# A nanobody against a glutamine amidotransferase domain protein

An aspartate in a surface loop, flanked by hydrophobic residues, marked this site on a glutamine amidotransferase type-2 domain-containing protein from Christiangramia sp. In the starting model, the nanobody met it with a backbone hydrogen bond, a side-chain hydrogen bond and a salt bridge. All structures and all gains or losses in binding described here were computed, and none was checked by experiment.

Target sequence: MTEKRQPMMKDAVNAQKEFPHYVDCTSKRSFIGDINEHALFADGFDSAIVGYDASSYCVVYNYDKCLKVLMERDDMSYPEAHEFMEFNVVGAYVGDFTPIFVHTL

Starting nanobody: QVQLQESGGGLVQPGGSLRLSCAASGTTASLYNMGWYRQAPGKERELVASINIFSLELYAESVEGRFTISRDNVKNTLYLQMNSLKPEDTAMYYCRDFTRDSWGQGTQVTVSS

Structure prediction before any mutation:
Amino acid sequence: MTEKRQPMMKDAVNAQKEFPHYVDCTSKRSFIGDINEHALFADGFDSAIVGYDASSYCVVYNYDKCLKVLMERDDMSYPEAHEFMEFNVVGAYVGDFTPIFVHTL
Amino acid sequence: QVQLQESGGGLVQPGGSLRLSCAASGTTASLYNMGWYRQAPGKERELVASINIFSLELYAESVEGRFTISRDNVKNTLYLQMNSLKPEDTAMYYCRDFTRDSWGQGTQVTVSS
């Protein structure tokens, strides 16, 4: 499997420069997938993507936004969403490209 | 609470294909950590395939290359595409939600000439 197109990364950057409010969740996922074909994404959490790690190219998520997704989409309480994240998401090692979940200050 | 309903089982000749579906219903039915199990008469229930929240797939050695697990979170449905079926694949197939520790009631797959 090979990276086929650098123009897609270039096109996304150019679009952001011309239309500064045009940055959506799908755009981030597509961009990261183009630069790292092995990138792993948490299914259903695209709105929580921050970016990618410059060294490992792992996807980076905002933890609190992940909680918001669980609470809004799956009707979880805050303690339920927190427990789900701790037992099913954050602690899971799934190889070299295990996504990173960060708290922002 | 989620309820799981399997469908798509049946009788098929060796070498044939079937697609199993597992529809999730309830107030919120998003699928995250899911699996397919099977149980042949007189045998223990065994994991056939699983898919996690990162869309990583694991397969039993006996089905790798022939079966494909997939998930559609718009329809809240888990699938198992079974190709090149063998008599040894005859079993009751069950959907499991690992996150909620829930099971479906199963669908029978019978591979016979």

Residues are numbered sequentially along each chain, without an antibody numbering scheme. The aspartate, target D43, was held by binder I53 in CDR2 and by framework residues R71 and N73. CDR2 also covered hydrophobic loop residues, while CDR1 lay against the helices bearing target R73, D74 and F84. Each variant was compared with the baseline, the best design up to that point.

## CDR2 and the loop around target D43

The first variant, S55R, replaced a CDR2 serine that only grazed target D43. Predicted affinity was essentially unchanged, and the baseline stayed. The arginine did form a salt bridge with D43, but that carboxylate was already paired with binder R71 and may have had little more to offer.

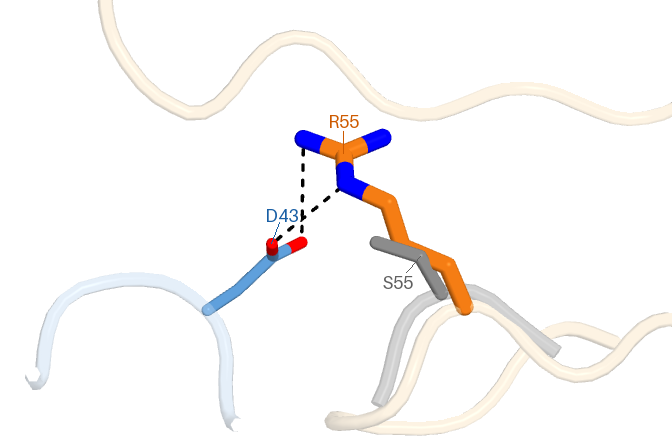
S55R beside target D43, with the old side chain in gray, the new one in orange and the target in blue. Each close-up shows one of several predicted models, with close polar atoms joined by dashes; the text goes by what most predictions agree on, which may be fewer bonds.

F54Y added a hydroxyl to the CDR2 ring that rested on target A42, V94, P99 and F101. The variant ranked higher and became the baseline. The tyrosine kept A42, V94 and P99, and reached L40 and F41 in place of F101. It probably fitted this patch better, its polar tip suiting a site lined partly by loop backbone.

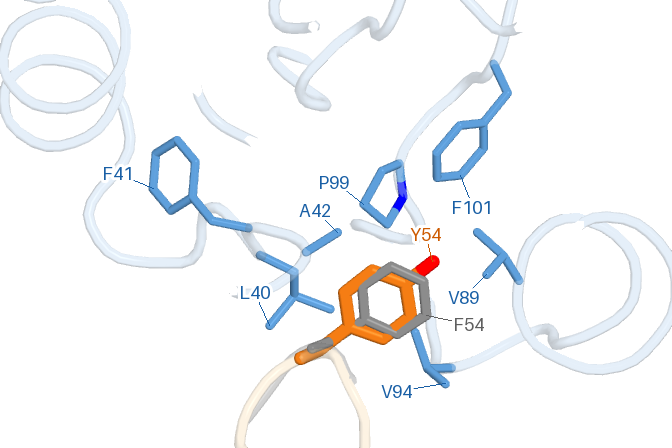
F54Y among target L40, F41, A42, V89, V94, P99 and F101.

## CDR3 and its surroundings

S55G+E57L+T99S altered two CDR2 residues and one in CDR3. Binder S55 lay at the edge of target D43, E57 had no lasting contact, and T99 packed against target F84. Predicted affinity fell, and the variant could not be placed reliably on the target. Losing the threonine methyl or loosening CDR2 with glycine might have contributed, but the effects could not be separated.

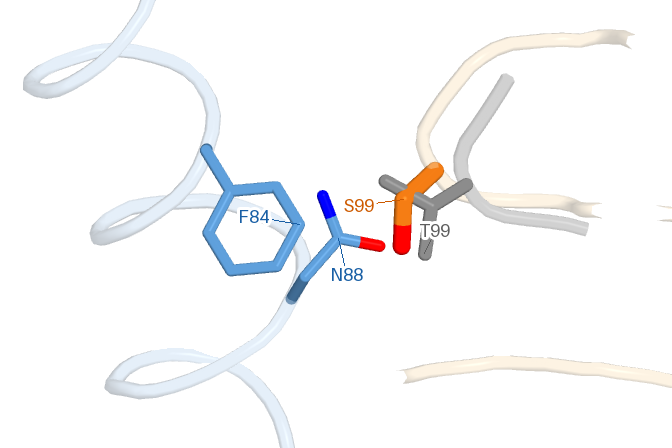
T99S near target F84 and N88.

R100P changed a CDR3 arginine with no persistent target contact. This variant ranked far lower and had no dependable binding pose. Lost contacts could not explain that; proline, which restricts the backbone and lacks an amide hydrogen, may have distorted the loop.

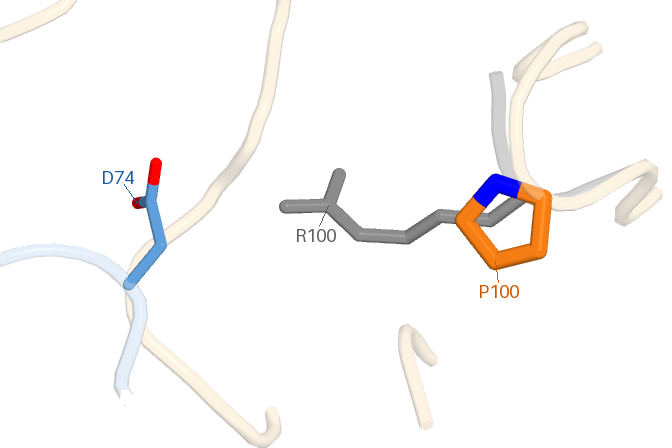
R100P near target D74, with the variant laid onto the earlier design's pose.

## CDR1 and CDR2 against the helices and acidic loop

In CDR1, S30E+Y32F replaced residues that both hydrogen-bonded to target R73 and D74. Binder Y32 also packed on target F45, L70, D74 and F84. The variant was expected to be a much weaker binder, and its placement was uncertain. Removing the hydroxyls and bringing a carboxylate near target D43 and D74 were both plausible causes.

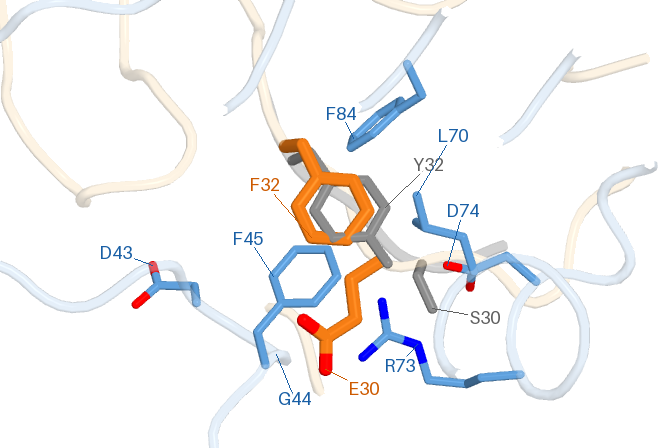
S30E+Y32F with target D43, F45, L70, R73, D74 and F84.

I53Y+L56M changed the hydrophobic residues on either side of binder Y54. I53 packed on target A42, F45 and F84 while bonding to the D43 backbone, and L56 covered target L40 and V94. Predicted affinity dropped sharply, with no reliable model of the complex. Tyrosine may have been too bulky at 53, although the methionine could also have mattered.

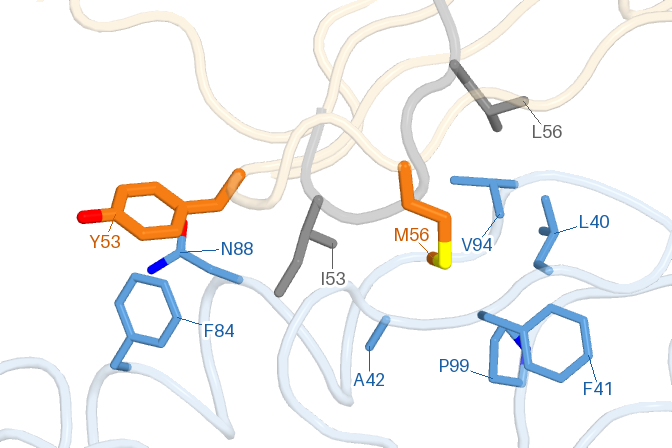
I53Y+L56M with target L40, A42, F84 and V94.

S30M+I53D exchanged the serine bonded to target R73 and D74, along with the same isoleucine beside F45 and F84. It ranked far below the baseline and gave no convincing pose. An aspartate among hydrophobic side chains, close to target D43, was a likely liability, though it was not tested alone.

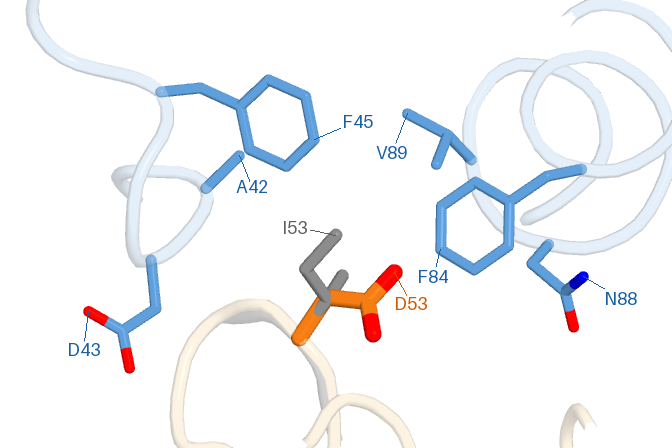
I53D near target A42, D43, F45 and F84, with the variant laid onto the earlier design's pose.

S30R alone put a long, basic side chain in place of the serine that bonded to target R73 and D74. Predicted affinity rose, and the mutation was carried forward. R30 formed a salt bridge with target D43 and packed along target R73 despite their like charges. Elsewhere, binder R71 lost its bridge to D43, while Y54 gained a hydrogen bond to the backbone of target V89. Because one bridge replaced another, the benefit may have come from a better overall fit as much as from charge.

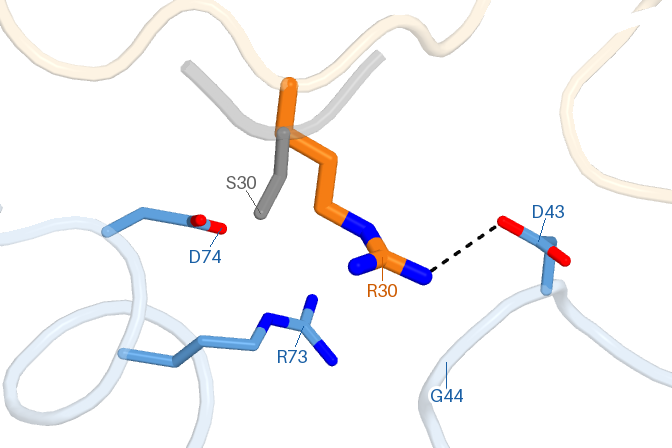
S30R among target D43, G44, R73 and D74.

## CDR1 along target D74

T28G removed a CDR1 side chain at a position that packed on target D74 and D75 and hydrogen-bonded to the D74 backbone. The variant ranked about level with the baseline and was not adopted. Glycine scarcely reached D74, but binder T27 now packed on D75, perhaps compensating.

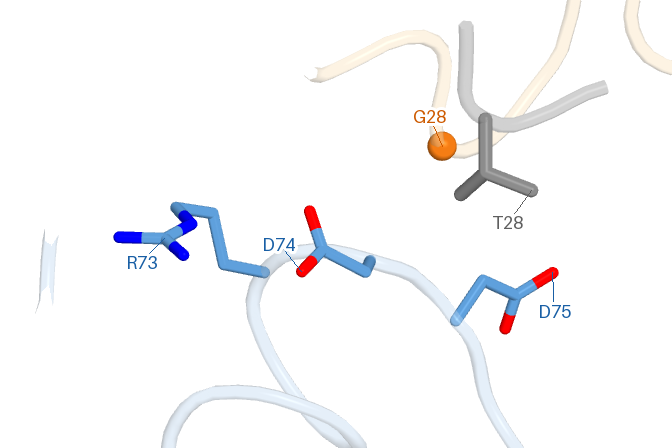
T28G beside target R73, D74 and D75.

R30L+Y32F replaced the arginine bridging to target D43 and the tyrosine that bonded to R73 and D74 and packed on F84. A weaker binder was expected from this pair. L30 packed on target R73 and D74, with a backbone hydrogen bond to D74, and F32 lay against F45, L70, D74 and F84. Binder R71 and R100 gained salt bridges to D43 and D74, respectively, while binder T28, N33 and I53 lost contacts with D74, N88 and F84. The new interactions apparently did not make up for those surrendered.

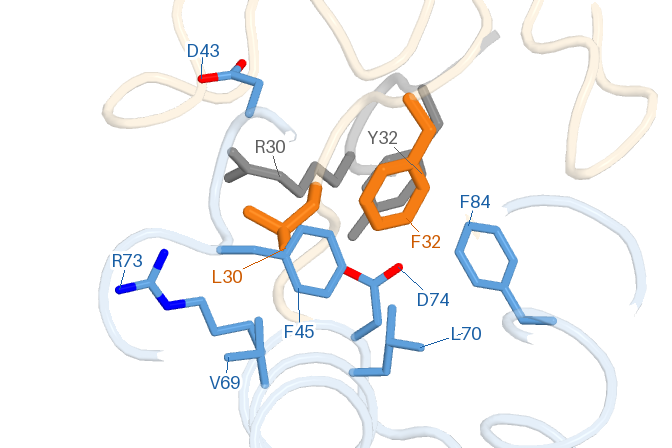
R30L+Y32F with target D43, F45, L70, R73, D74 and F84.

T28N+N33D+T99V spanned CDR1 and CDR3. Binder T28 contacted target D74 and D75, N33 hydrogen-bonded to target N88, and T99 rested on F84. The combination ranked higher, and all three mutations entered the baseline. N28 packed on D74, D33 had no stable partner, and V99 touched both F84 and N88. Binder Y32 gained target M76 but lost its bond to R73, and I53 lost F45. Valine plausibly suited the aromatic F84 better than threonine, but no single mutation could be credited.

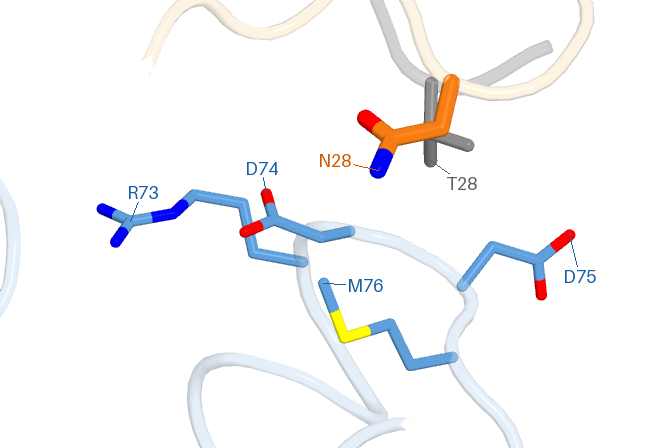
T28N beside target R73, D74, D75 and M76.

## CDR2 at target L40 and V94

L56I+E57A changed the leucine covering target L40 and V94 and the adjacent glutamate, which had no regular partner. The variant was expected to bind more strongly and became the baseline. I56 covered the same residues, and A57 remained out of contact. Binder D33 now bonded to target N88, I53 regained F45 and Y54 packed on V89, while V99 lost N88. The local contacts did not explain the gain; a subtle reshaping of CDR2 or the removal of negative charge near an acidic site might have.

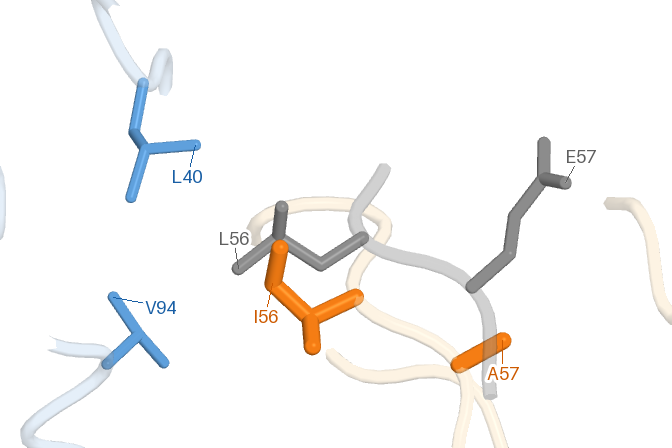
L56I+E57A near target L40 and V94.

## The aromatic contacts of CDR1 and CDR2

Y32N shortened the CDR1 residue that hydrogen-bonded to target D74 and packed on M76 and F84. Predicted affinity fell steeply, and no trustworthy pose emerged. Asparagine can donate hydrogen bonds, but it probably lacked the reach and hydrophobic surface of tyrosine.

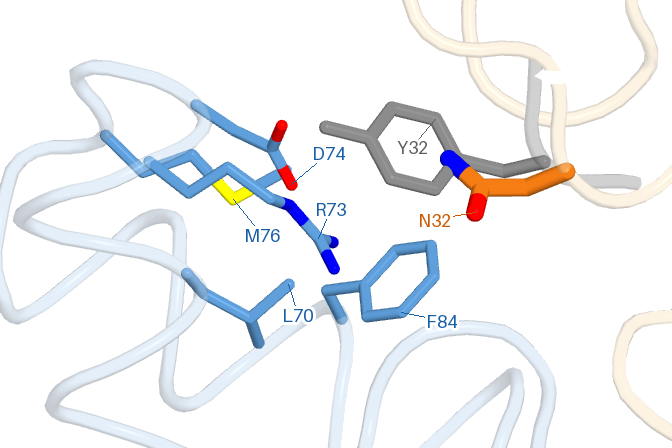
Y32N with target L70, R73, D74, M76 and F84.

D33N+I53L+Y54W altered the binder's link to target N88, the isoleucine on F45, F84 and V89, and the tyrosine that spanned the hydrophobic patch and bonded to the V89 backbone. It ranked lower. N33 only brushed N88, and L53 kept the D43 backbone bond but traded F84 for A42. W54 retained most of the packing while losing F101 and the bond to V89. Any of these losses could have been responsible.

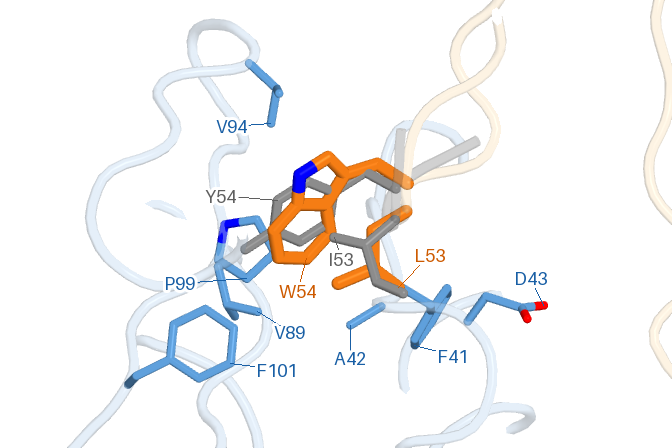
I53L+Y54W with target F41, A42, D43, V89, V94, P99 and F101.

R30K+N52G+I53D replaced the arginine paired with target D43, a CDR2 asparagine that lightly touched V94, and the isoleucine on F45, F84 and V89. The result was expected to be a far weaker binder and could not be positioned with confidence. Both variants containing I53D had thus fared badly, consistent with a cost for burying charge there, although the accompanying mutations left room for doubt.

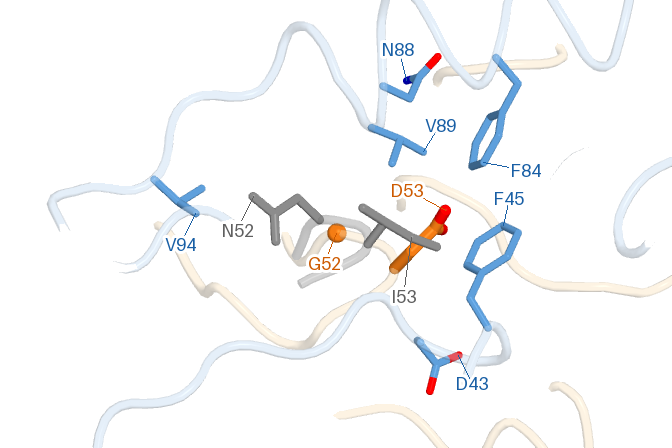
N52G+I53D near target D43, F45, F84, V89 and V94, with the variant laid onto the earlier design's pose.

Y32L put an aliphatic side chain in place of the tyrosine contacting target D74, M76 and F84. The variant ranked much lower. Leucine packed only on F84, with neither the D74 bond nor the M76 contact, suggesting that hydrophobicity alone was insufficient.

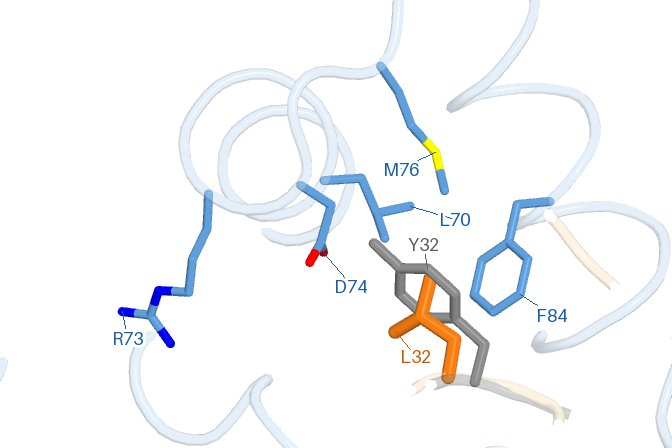
Y32L with target L70, R73, D74, M76 and F84.

Y32F, now on its own, removed just the hydroxyl through which that tyrosine bonded to target D74. The fall in predicted affinity was large. Phenylalanine still packed on M76 and F84 and also touched L70, so the missing hydrogen bond was the likeliest cause. Together with Y32N and Y32L, this suggested that the position needed both ring and hydroxyl.

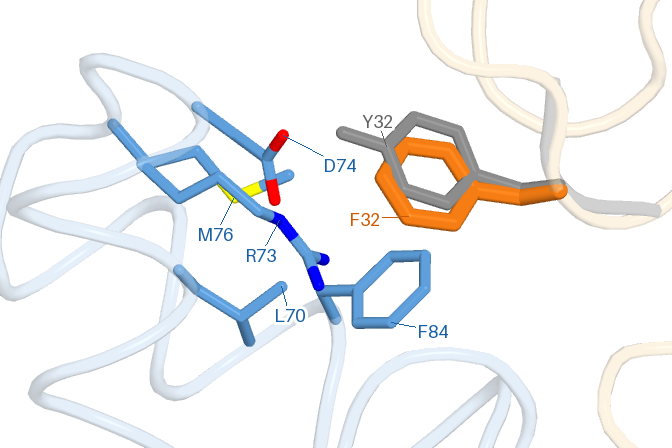
Y32F with target L70, R73, D74, M76 and F84, with the old binder laid onto the new pose.

## The interface as a whole

The best design carried T28N+S30R+N33D+F54Y+L56I+E57A+T99V. It ranked far higher than the starting nanobody, and its interface was modelled with confidence.

Final nanobody: QVQLQESGGGLVQPGGSLRLSCAASGTNARLYDMGWYRQAPGKERELVASINIYSIALYAESVEGRFTISRDNVKNTLYLQMNSLKPEDTAMYYCRDFVRDSWGQGTQVTVSS

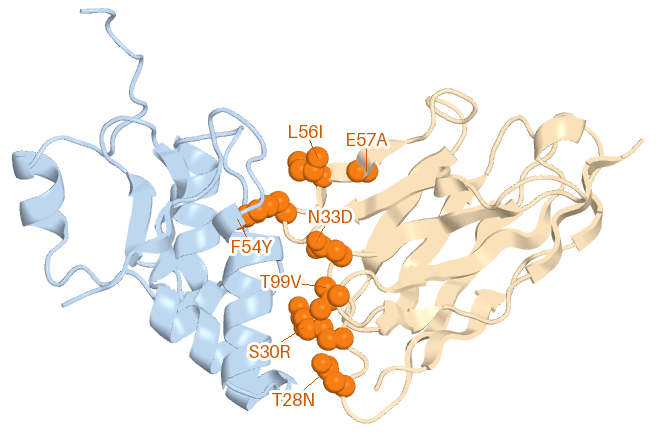
The final complex, with the target in pale blue, the binder in pale orange and side chains that differ from the start as orange spheres.

The predictions favored a tyrosine at binder position 32, bonding to target D74 and packing on M76 and F84, and another at 54, covering the patch from F41 to F101 and bonding to the V89 backbone. They favored arginine at 30, which in the final model shared target D43 with binder R71, N73 and the I53 backbone. Branched hydrophobic side chains suited the remaining packing sites: I53 on target F45, F84 and V89, I56 on L40 and V94, and V99 on F84. The support for these, as for N28, D33 and A57, came only from combined mutations.

The predictions argued most clearly against phenylalanine, leucine or asparagine at 32 and proline at 100. Less certainly, they disfavored aspartate or tyrosine at 53 and glutamate at 30. An additional salt bridge to target D43 from position 55 brought no predicted benefit.